Engineer: The surface our antibody Fv covers is a mostly helical patch on a BolA family transcriptional regulator from Candidatus Pelagibacter.

Target: MKLEDNIKLKLEKNFSISNIKVVNNSKYHSNHKDSPNNNNSHFLIKIQNRSLSKENKLLVHRQIYSILKDEMKIIHALEIQISE

Starting binder: VH: EVQLQESGPSLVKPSQTLSLTCSVTGDSITSDFWSWIRKFPGNKLEYMGYIFDEDEIYYHPSLKSRISITRDTSKNQYYLQLNSVTTEDTATYYCASEFSLVWGAGTTVTVSS VL: DIVLTQSPATLSVTPGDSVSLSCRASQSVSDFFHWYQQKSHESPRLLIKYTSDLESGIPSRFSGSGSGTDFTLSINSVETEDFGMYFCQQFFTEVTTFGGGTKLEIK

Structure prediction before any mutation:
């Protein structure tokens, strides 16, 4: 199972009734300094959820980083977009 | 790698405005939440607030009447302004990132007449 | 505000001793909790993330444990470079707070 699929499943389990898309953008950053996980370095998470879109962004980001704390040991950069 | 560096005056007179700059390198300022934290003599740390963008700024309630945090994405910098300072604002001021968890080296500001 | 109470305020030890530093929160902060070391004239150094996750580059003699309101930083076999201040931080709410610190000093 690809890392983006695992991330999607974990977020779906933890956020009720959300449309979640996880995009692996690592190929656009392949020129970065050596990393043990160049193919899994940069990810974009898109969450469509009206309730989350109205919550404090910092607290929502902290929840997502906590859910994904093991994955963040591999991931270099994570961008999160939340929409209605 | 992300690096943060504070700059500004080391001495400010009471009743004046303290203004500090944080310069960010190694990442875009648009990619994280950026905070100001200060350490008083006696080693007490106080979280002052953060900026994400112009629509998402937080100020600690004890400072809300006199603090302003702003950014300039073209310079990759963000700023602290603290109005009407007193000797009790003497501290080492740090800028820090909320998710890359990087702190600047800190800059000591003394408020004295 | 969530108050973090660190104990003891000062801990005097001989290099080679194993020690535990305590931090207690006035309400549950889940695992949104970090430990920092700060030596004189330096910025805080992150040691432990999310209660128990060792930061990259930190020696394995450091470990974190606890849950909710009671948190512990452990140092197995203290080395001379470990003396300094230790702070806990909660980031469960927007009003991030820090403990008052524990000074680890040579006996």
């Amino acid at each position: 199972m690809k890392l983006e699929d695992n991330i999607k499943l974990k977020l779906e389990k933890n956020f009720s009734i959300s449309n979640i898309k996880v995009v692996n953008n690592s190929k656009y950053h392949s020129n970065h300094k050596d990393s043990p996980n160049n193919n899994n370095s940069h990810f974009l998470i898109k969450i469509q959820n009206r309730s989350l879109s109205k919550e404090n962004k910092l607290l929502v980001h902290r929840q997502i980083y906590s859910i994904l704390k093991d994955e963040m040991k591999i991931i270099h950069a994570l961008e999160i977009q939340i929409s209605e | 790698e992300v690096q943060l560096q504070e700059s500004g005056p080391s001495l400010v007179k009471p009743s004046q405005t303290l203004s500090l700059t944080c310069s960010v390198t190694g990442d875009s300022i648009t990619s994280d939440f950026w905070s100001w934290i200060r350490k008083f003599p006696g080693n007490k740390l106080e979280y002052m607030g953060y900026i994400f963008d112009e629509d998402e700024i937080y100020y600690h309630p004890s400072l809300k009447s006199r603090i302003s945090i702003t950014r300039d994405t073209s310079k990759n910098q963000y700023y602290l302004q603290l109005n009407s300072v007193t000797t009790e604002d003497t501290a080492t001021y740090y800028c820090a990132s909320e998710f890359s968890l990087v702190w600047g080296a800190g800059t000591t500001v003394t408020v004295s007449s | 505000d969530i108050v973090l109470t660190q104990s003891p305020a000062t801990l005097s030890v001989t290099p080679g001793d194993s020690v535990s530093l305590s931090c207690r929160a006035s309400q549950s902060v889940s695992d949104f909790f970090h430990w920092y070391q700060q030596k004189s004239h330096e910025s805080p150094r992150l040691l432990i993330k999310y209660t128990s996750d060792l930061e990259s580059g930190i020696p394995s003699r450091f470990s974190g444990s606890g849950s909710g309101t009671d948190f512990t930083l452990s140092i197995n076999s203290v080395e001379t470079e470990d003396f300094g201040m230790y702070f806990c931080q909660q980031f469960f709410t927007e009003v991030t707070t820090f403990g008052g610190g524990t000074k680890l000093e040579i006996k």

What sits where?

Analyst: All structures and binding verdicts here are predictions, with no experiment behind them. HC and LC mark the binder's heavy and light chains, each numbered sequentially; unprefixed residues are the target's. HC aromatics lie against K57, L58, H61, R62 and Y65, while LC reaches N56, R62, S66 and K69. Each mutant is compared with the template, the best design so far.

Engineer: Tag LC D31→E: better, worse or tie?

Analyst: Predicted far worse. LC D31 forms a salt bridge with K69. Glutamate keeps the charge and adds a methylene, but the mutant cannot be placed reliably on the target, so its contacts offer no explanation.

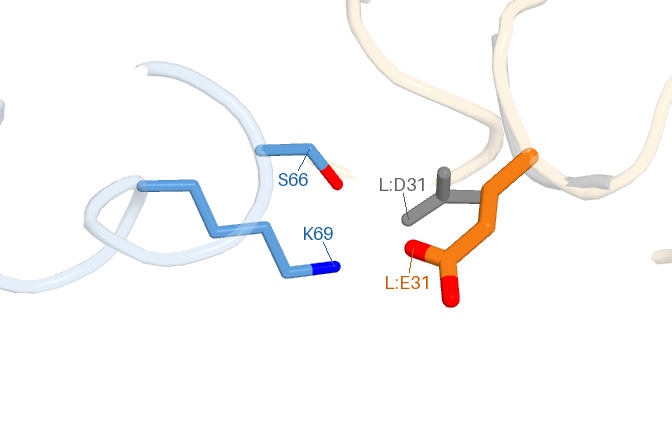
LC D31→E overlaid on the template's pose near S66 and K69, with the old side chain gray, the new orange and target residues blue. In every panel, a dashed line is a polar contact in that particular model; some don't hold up in repeat predictions, and the text doesn't count them.

Engineer: Is HC S100→K worth synthesizing for tighter binding?

Analyst: Likely yes: it is predicted better and becomes the template. Neither side chain touches the target consistently. Elsewhere, LC Y50 gains packing against K69 and HC Y50 loses its hydrogen bond to N56, so the benefit may be indirect.

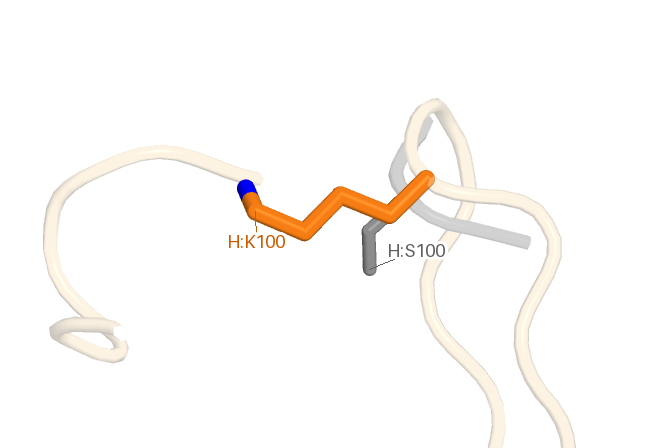
HC S100→K, with no target residue near enough to show.

Engineer: Quick question: does HC F99→S improve binding?

Analyst: No, predicted binding falls sharply. The phenylalanine rests against L58, H61, R62 and Y65; with serine, no dependable pose emerges. A small polar group probably cannot replace that broad nonpolar surface.

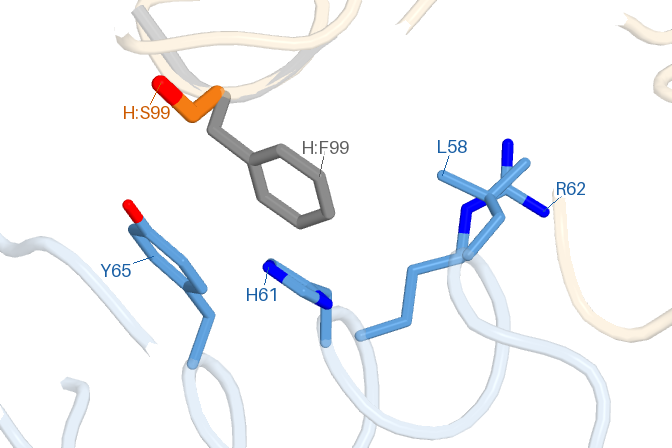
HC F99→S overlaid on the template's pose, with L58, H61, R62 and Y65.

Engineer: Better, worse or tie for HC F52→S?

Analyst: A predicted tie, so the template stays. The ring's contact with K57 disappears, as does HC E56's packing there, but HC D53, HC E54 and HC E56 all gain salt bridges to that lysine. Charge pairing may offset the lost packing.

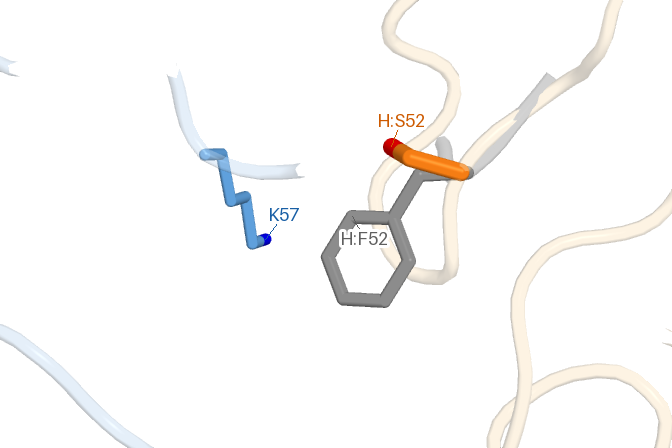
HC F52→S beside K57.

Engineer: Is LC Y50→K/LC D53→E worth making?

Analyst: No, it is expected to bind far worse. LC position 50 trades packing on S66 and K69 for a hydrogen bond to S66, and LC position 53 loses its K69 salt bridge. HC Y50 regains its N56 hydrogen bond. Placing lysine near K69 may be unfavorable, though either mutation could be responsible.

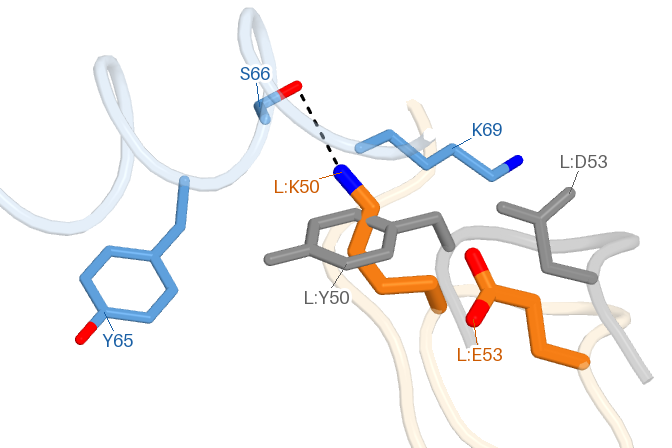
LC Y50→K/LC D53→E with Y65, S66 and K69.

Engineer: Does HC Y50→R/LC F92→L bind better?

Analyst: No, modelled binding is worse. Arginine lies against L58 as tyrosine does, LC position 92 stays marginal, and LC E94 gains packing on N56. These contacts explain little, though added positive charge may suit this basic patch poorly.

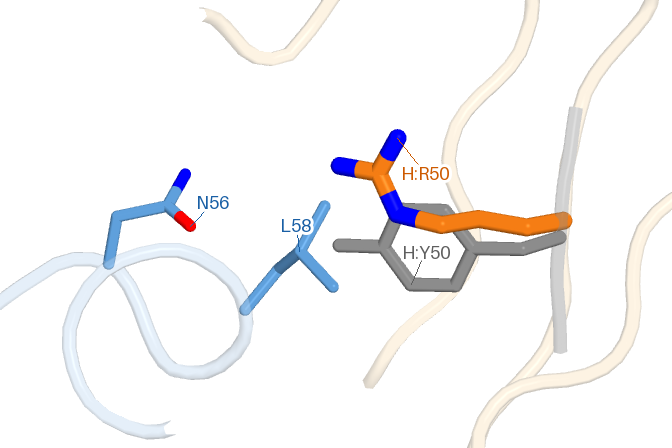
HC Y50→R with N56 and L58.

Engineer: How would you tag HC F99→I/LC Y50→T?

Analyst: Far worse, by prediction. Of the phenylalanine's partners, isoleucine keeps only Y65, while threonine still meets S66 and K69. The binder shifts, and the backbone hydrogen bonds from LC F91 and LC T93 to R62 vanish. Losing the HC ring may unseat it, but that effect is not isolated.

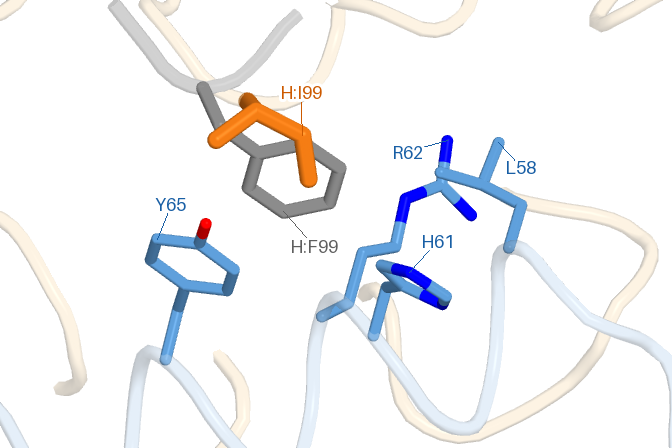
HC F99→I with L58, H61, R62 and Y65.

Engineer: Would LC Y50→R/LC F92→I merit synthesis?

Analyst: No, it is predicted to bind worse. Tyrosine's packing on S66 and K69 gives way to an arginine that only grazes Y65 and S66. LC position 92 remains peripheral. A flat ring plausibly fits beside K69 better than a flexible cation, though both mutations may contribute.

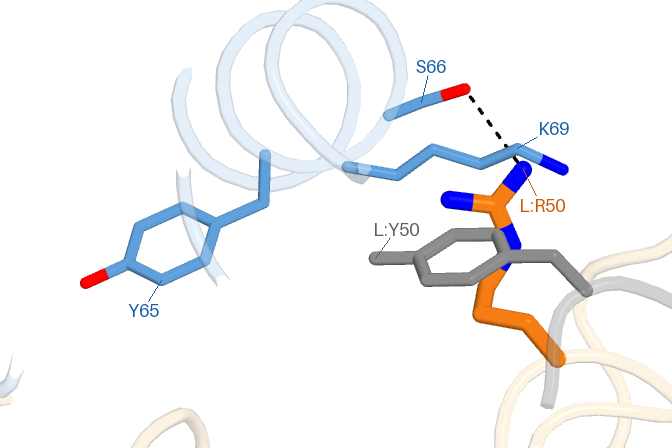
LC Y50→R with Y65, S66 and K69.

Engineer: Does HC F52→V/HC F99→V raise affinity?

Analyst: No, computed affinity drops. HC V52 merely brushes K57, and HC V99 retains only H61. LC Y50 moves from K69 to Y65, and LC T93 loses its R62 backbone bond. New hydrogen bonds, HC E56 to K57's backbone and LC D31 to S66, apparently cannot compensate for the smaller side chains.

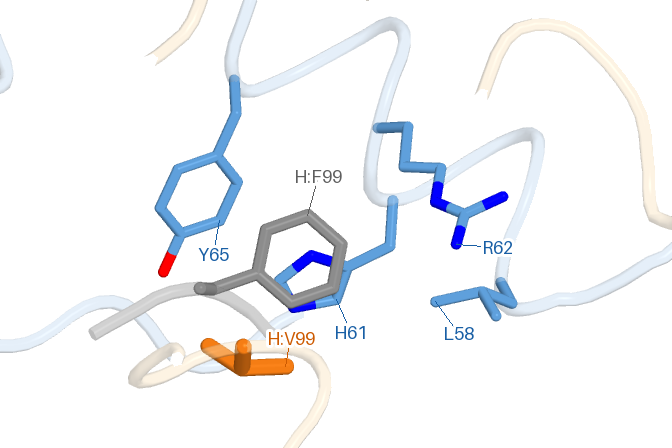
HC F99→V with L58, H61, R62 and Y65.

Engineer: Your tag for HC F52→E/LC F92→L?

Analyst: Predicted better, and both mutations join the template. Glutamate keeps the packing against K57 and adds a salt bridge, suiting both lysine's hydrocarbon stem and its charged tip. Leucine, like the ring it replaces, hardly reaches L59, and LC E94 gains packing on N56. The salt bridge is a plausible cause, but neither mutation appears alone.

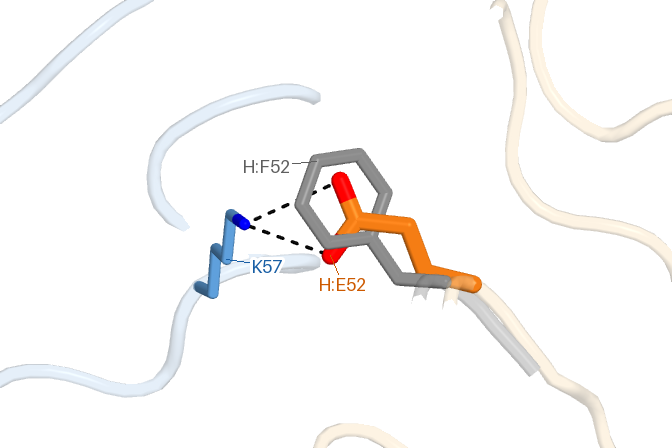
HC F52→E beside K57.

Engineer: Is LC F91→V worth synthesizing?

Analyst: No, expect weaker binding. Valine preserves the packing and backbone hydrogen bond with R62, but LC T96 loses its bond to that arginine, and HC E56 and LC E94 lose packing on K57 and N56 respectively. Salt bridges do form from HC D53 to K57 and LC D53 to K73. The ring may help organize its neighbors.

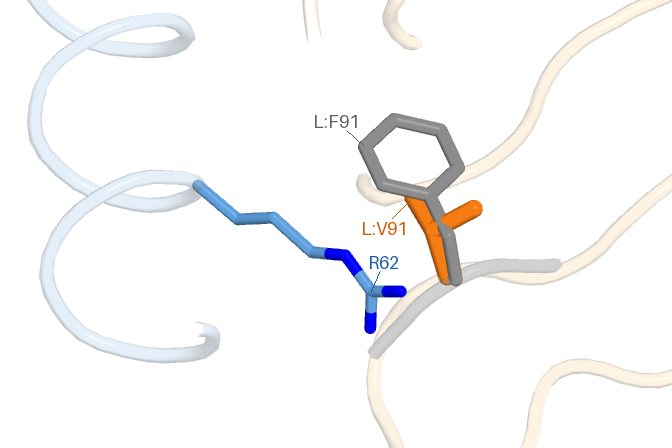
LC F91→V beside R62.

Engineer: Does LC S52→D/LC F91→V help?

Analyst: No, predicted binding is worse. Aspartate forms a K69 salt bridge where serine has no lasting contact, and valine still holds R62. However, HC E52 and HC E56 stop packing against K57. Since the valine alone is also worse, the added bridge seems insufficient to rescue it.

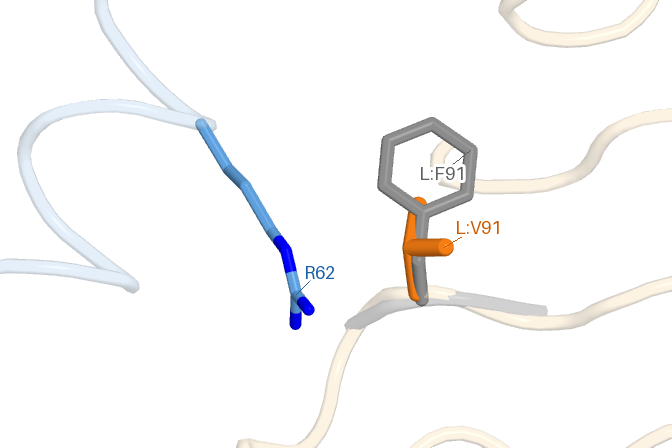
LC F91→V in the double mutant, beside R62.

Engineer: Better, worse or tie for HC F33→W/HC F99→L?

Analyst: Predicted far worse. Tryptophan keeps K57, L58 and H61, but leucine gives up L58 and R62, retaining H61 and Y65. HC E52 loses its packing and salt bridge with K57, and LC Y50 leaves K69. Hydrophobicity alone seems inadequate at HC position 99, although tryptophan's bulk could also matter.

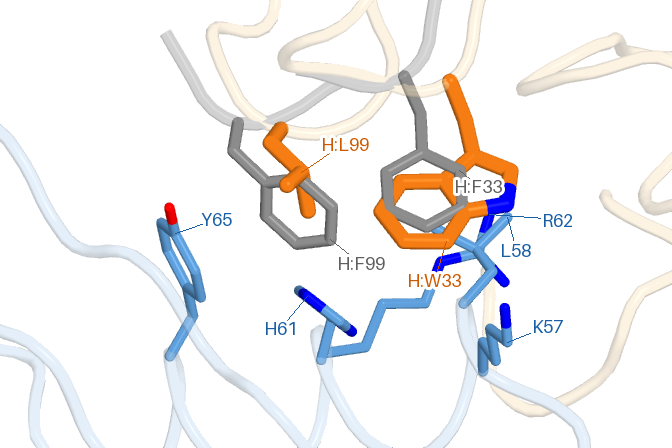
HC F33→W/HC F99→L with K57, L58, H61, R62 and Y65.

Engineer: Should I make LC D53→T/LC F91→D?

Analyst: No, it is expected to bind far worse. Threonine removes a like charge near D70, aspartate keeps the R62 contacts and adds a salt bridge, and LC Y50 gains Y65. Those contacts don't explain the drop. One possibility is the cost of replacing a ring with a partly buried charge.

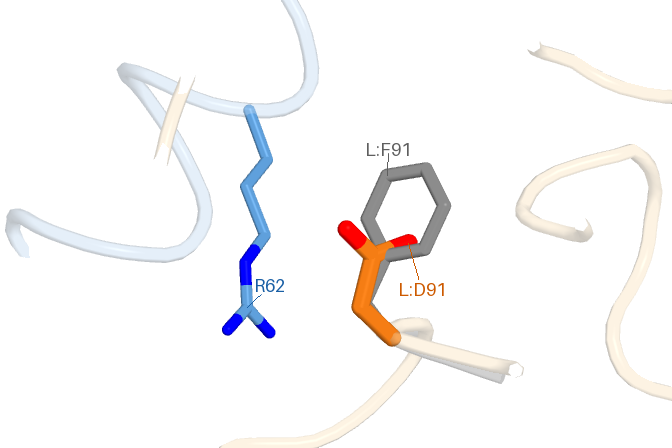
LC F91→D beside R62.

Engineer: Quickly, does LC T93→Y tighten binding?

Analyst: No, modelled binding weakens. The backbone hydrogen bond to R62 survives, but LC T96 loses its own bond to R62, and HC E52 loses packing against K57. The larger side chain may disturb the loop's fit.

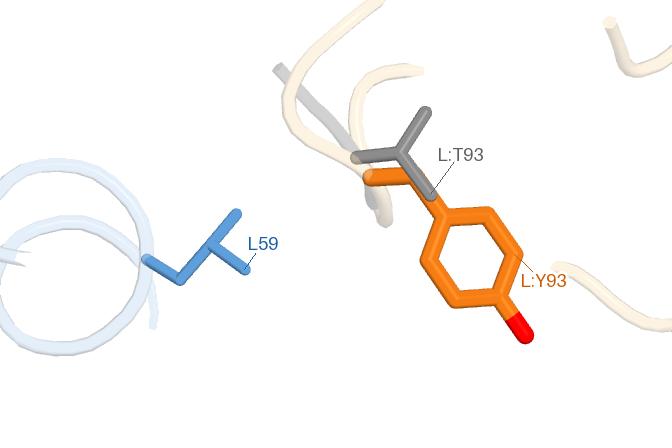
LC T93→Y beside L59.

Engineer: Which design comes out best?

Analyst: The one carrying HC F52→E/HC S100→K/LC F92→L. It is predicted to be far better than the start, with moderate confidence in its interface.

Final binder: VH: EVQLQESGPSLVKPSQTLSLTCSVTGDSITSDFWSWIRKFPGNKLEYMGYIEDEDEIYYHPSLKSRISITRDTSKNQYYLQLNSVTTEDTATYYCASEFKLVWGAGTTVTVSS VL: DIVLTQSPATLSVTPGDSVSLSCRASQSVSDFFHWYQQKSHESPRLLIKYTSDLESGIPSRFSGSGSGTDFTLSINSVETEDFGMYFCQQFLTEVTTFGGGTKLEIK

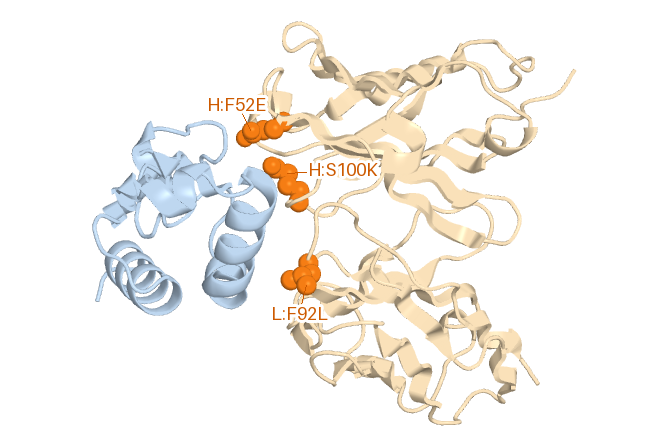
The final complex, with the target pale blue, the binder pale orange and the mutated side chains as orange spheres.

Engineer: What does this target want from a binder?

Analyst: The predictions favor aromatic rings against the helical surface: HC F99 across L58, H61, R62 and Y65, HC F33 on K57, L58 and H61, and LC Y50 over S66 and K69. They favor surrounding R62 with HC E98's negative charge, LC F91's ring, backbone hydrogen bonds from LC F91 and LC T93, and a hydrogen bond from LC T96. Glutamate at HC position 52 appears to suit K57, and lysine at HC position 100 helps without steady contact.

They argue against shrinking HC F99 or LC F91, lengthening LC D31 or enlarging LC T93. Positive residues at position 50 of either chain also fare poorly, though they appear only in double mutants. An extra salt bridge does not reliably improve predicted binding when a well-placed ring is lost with it.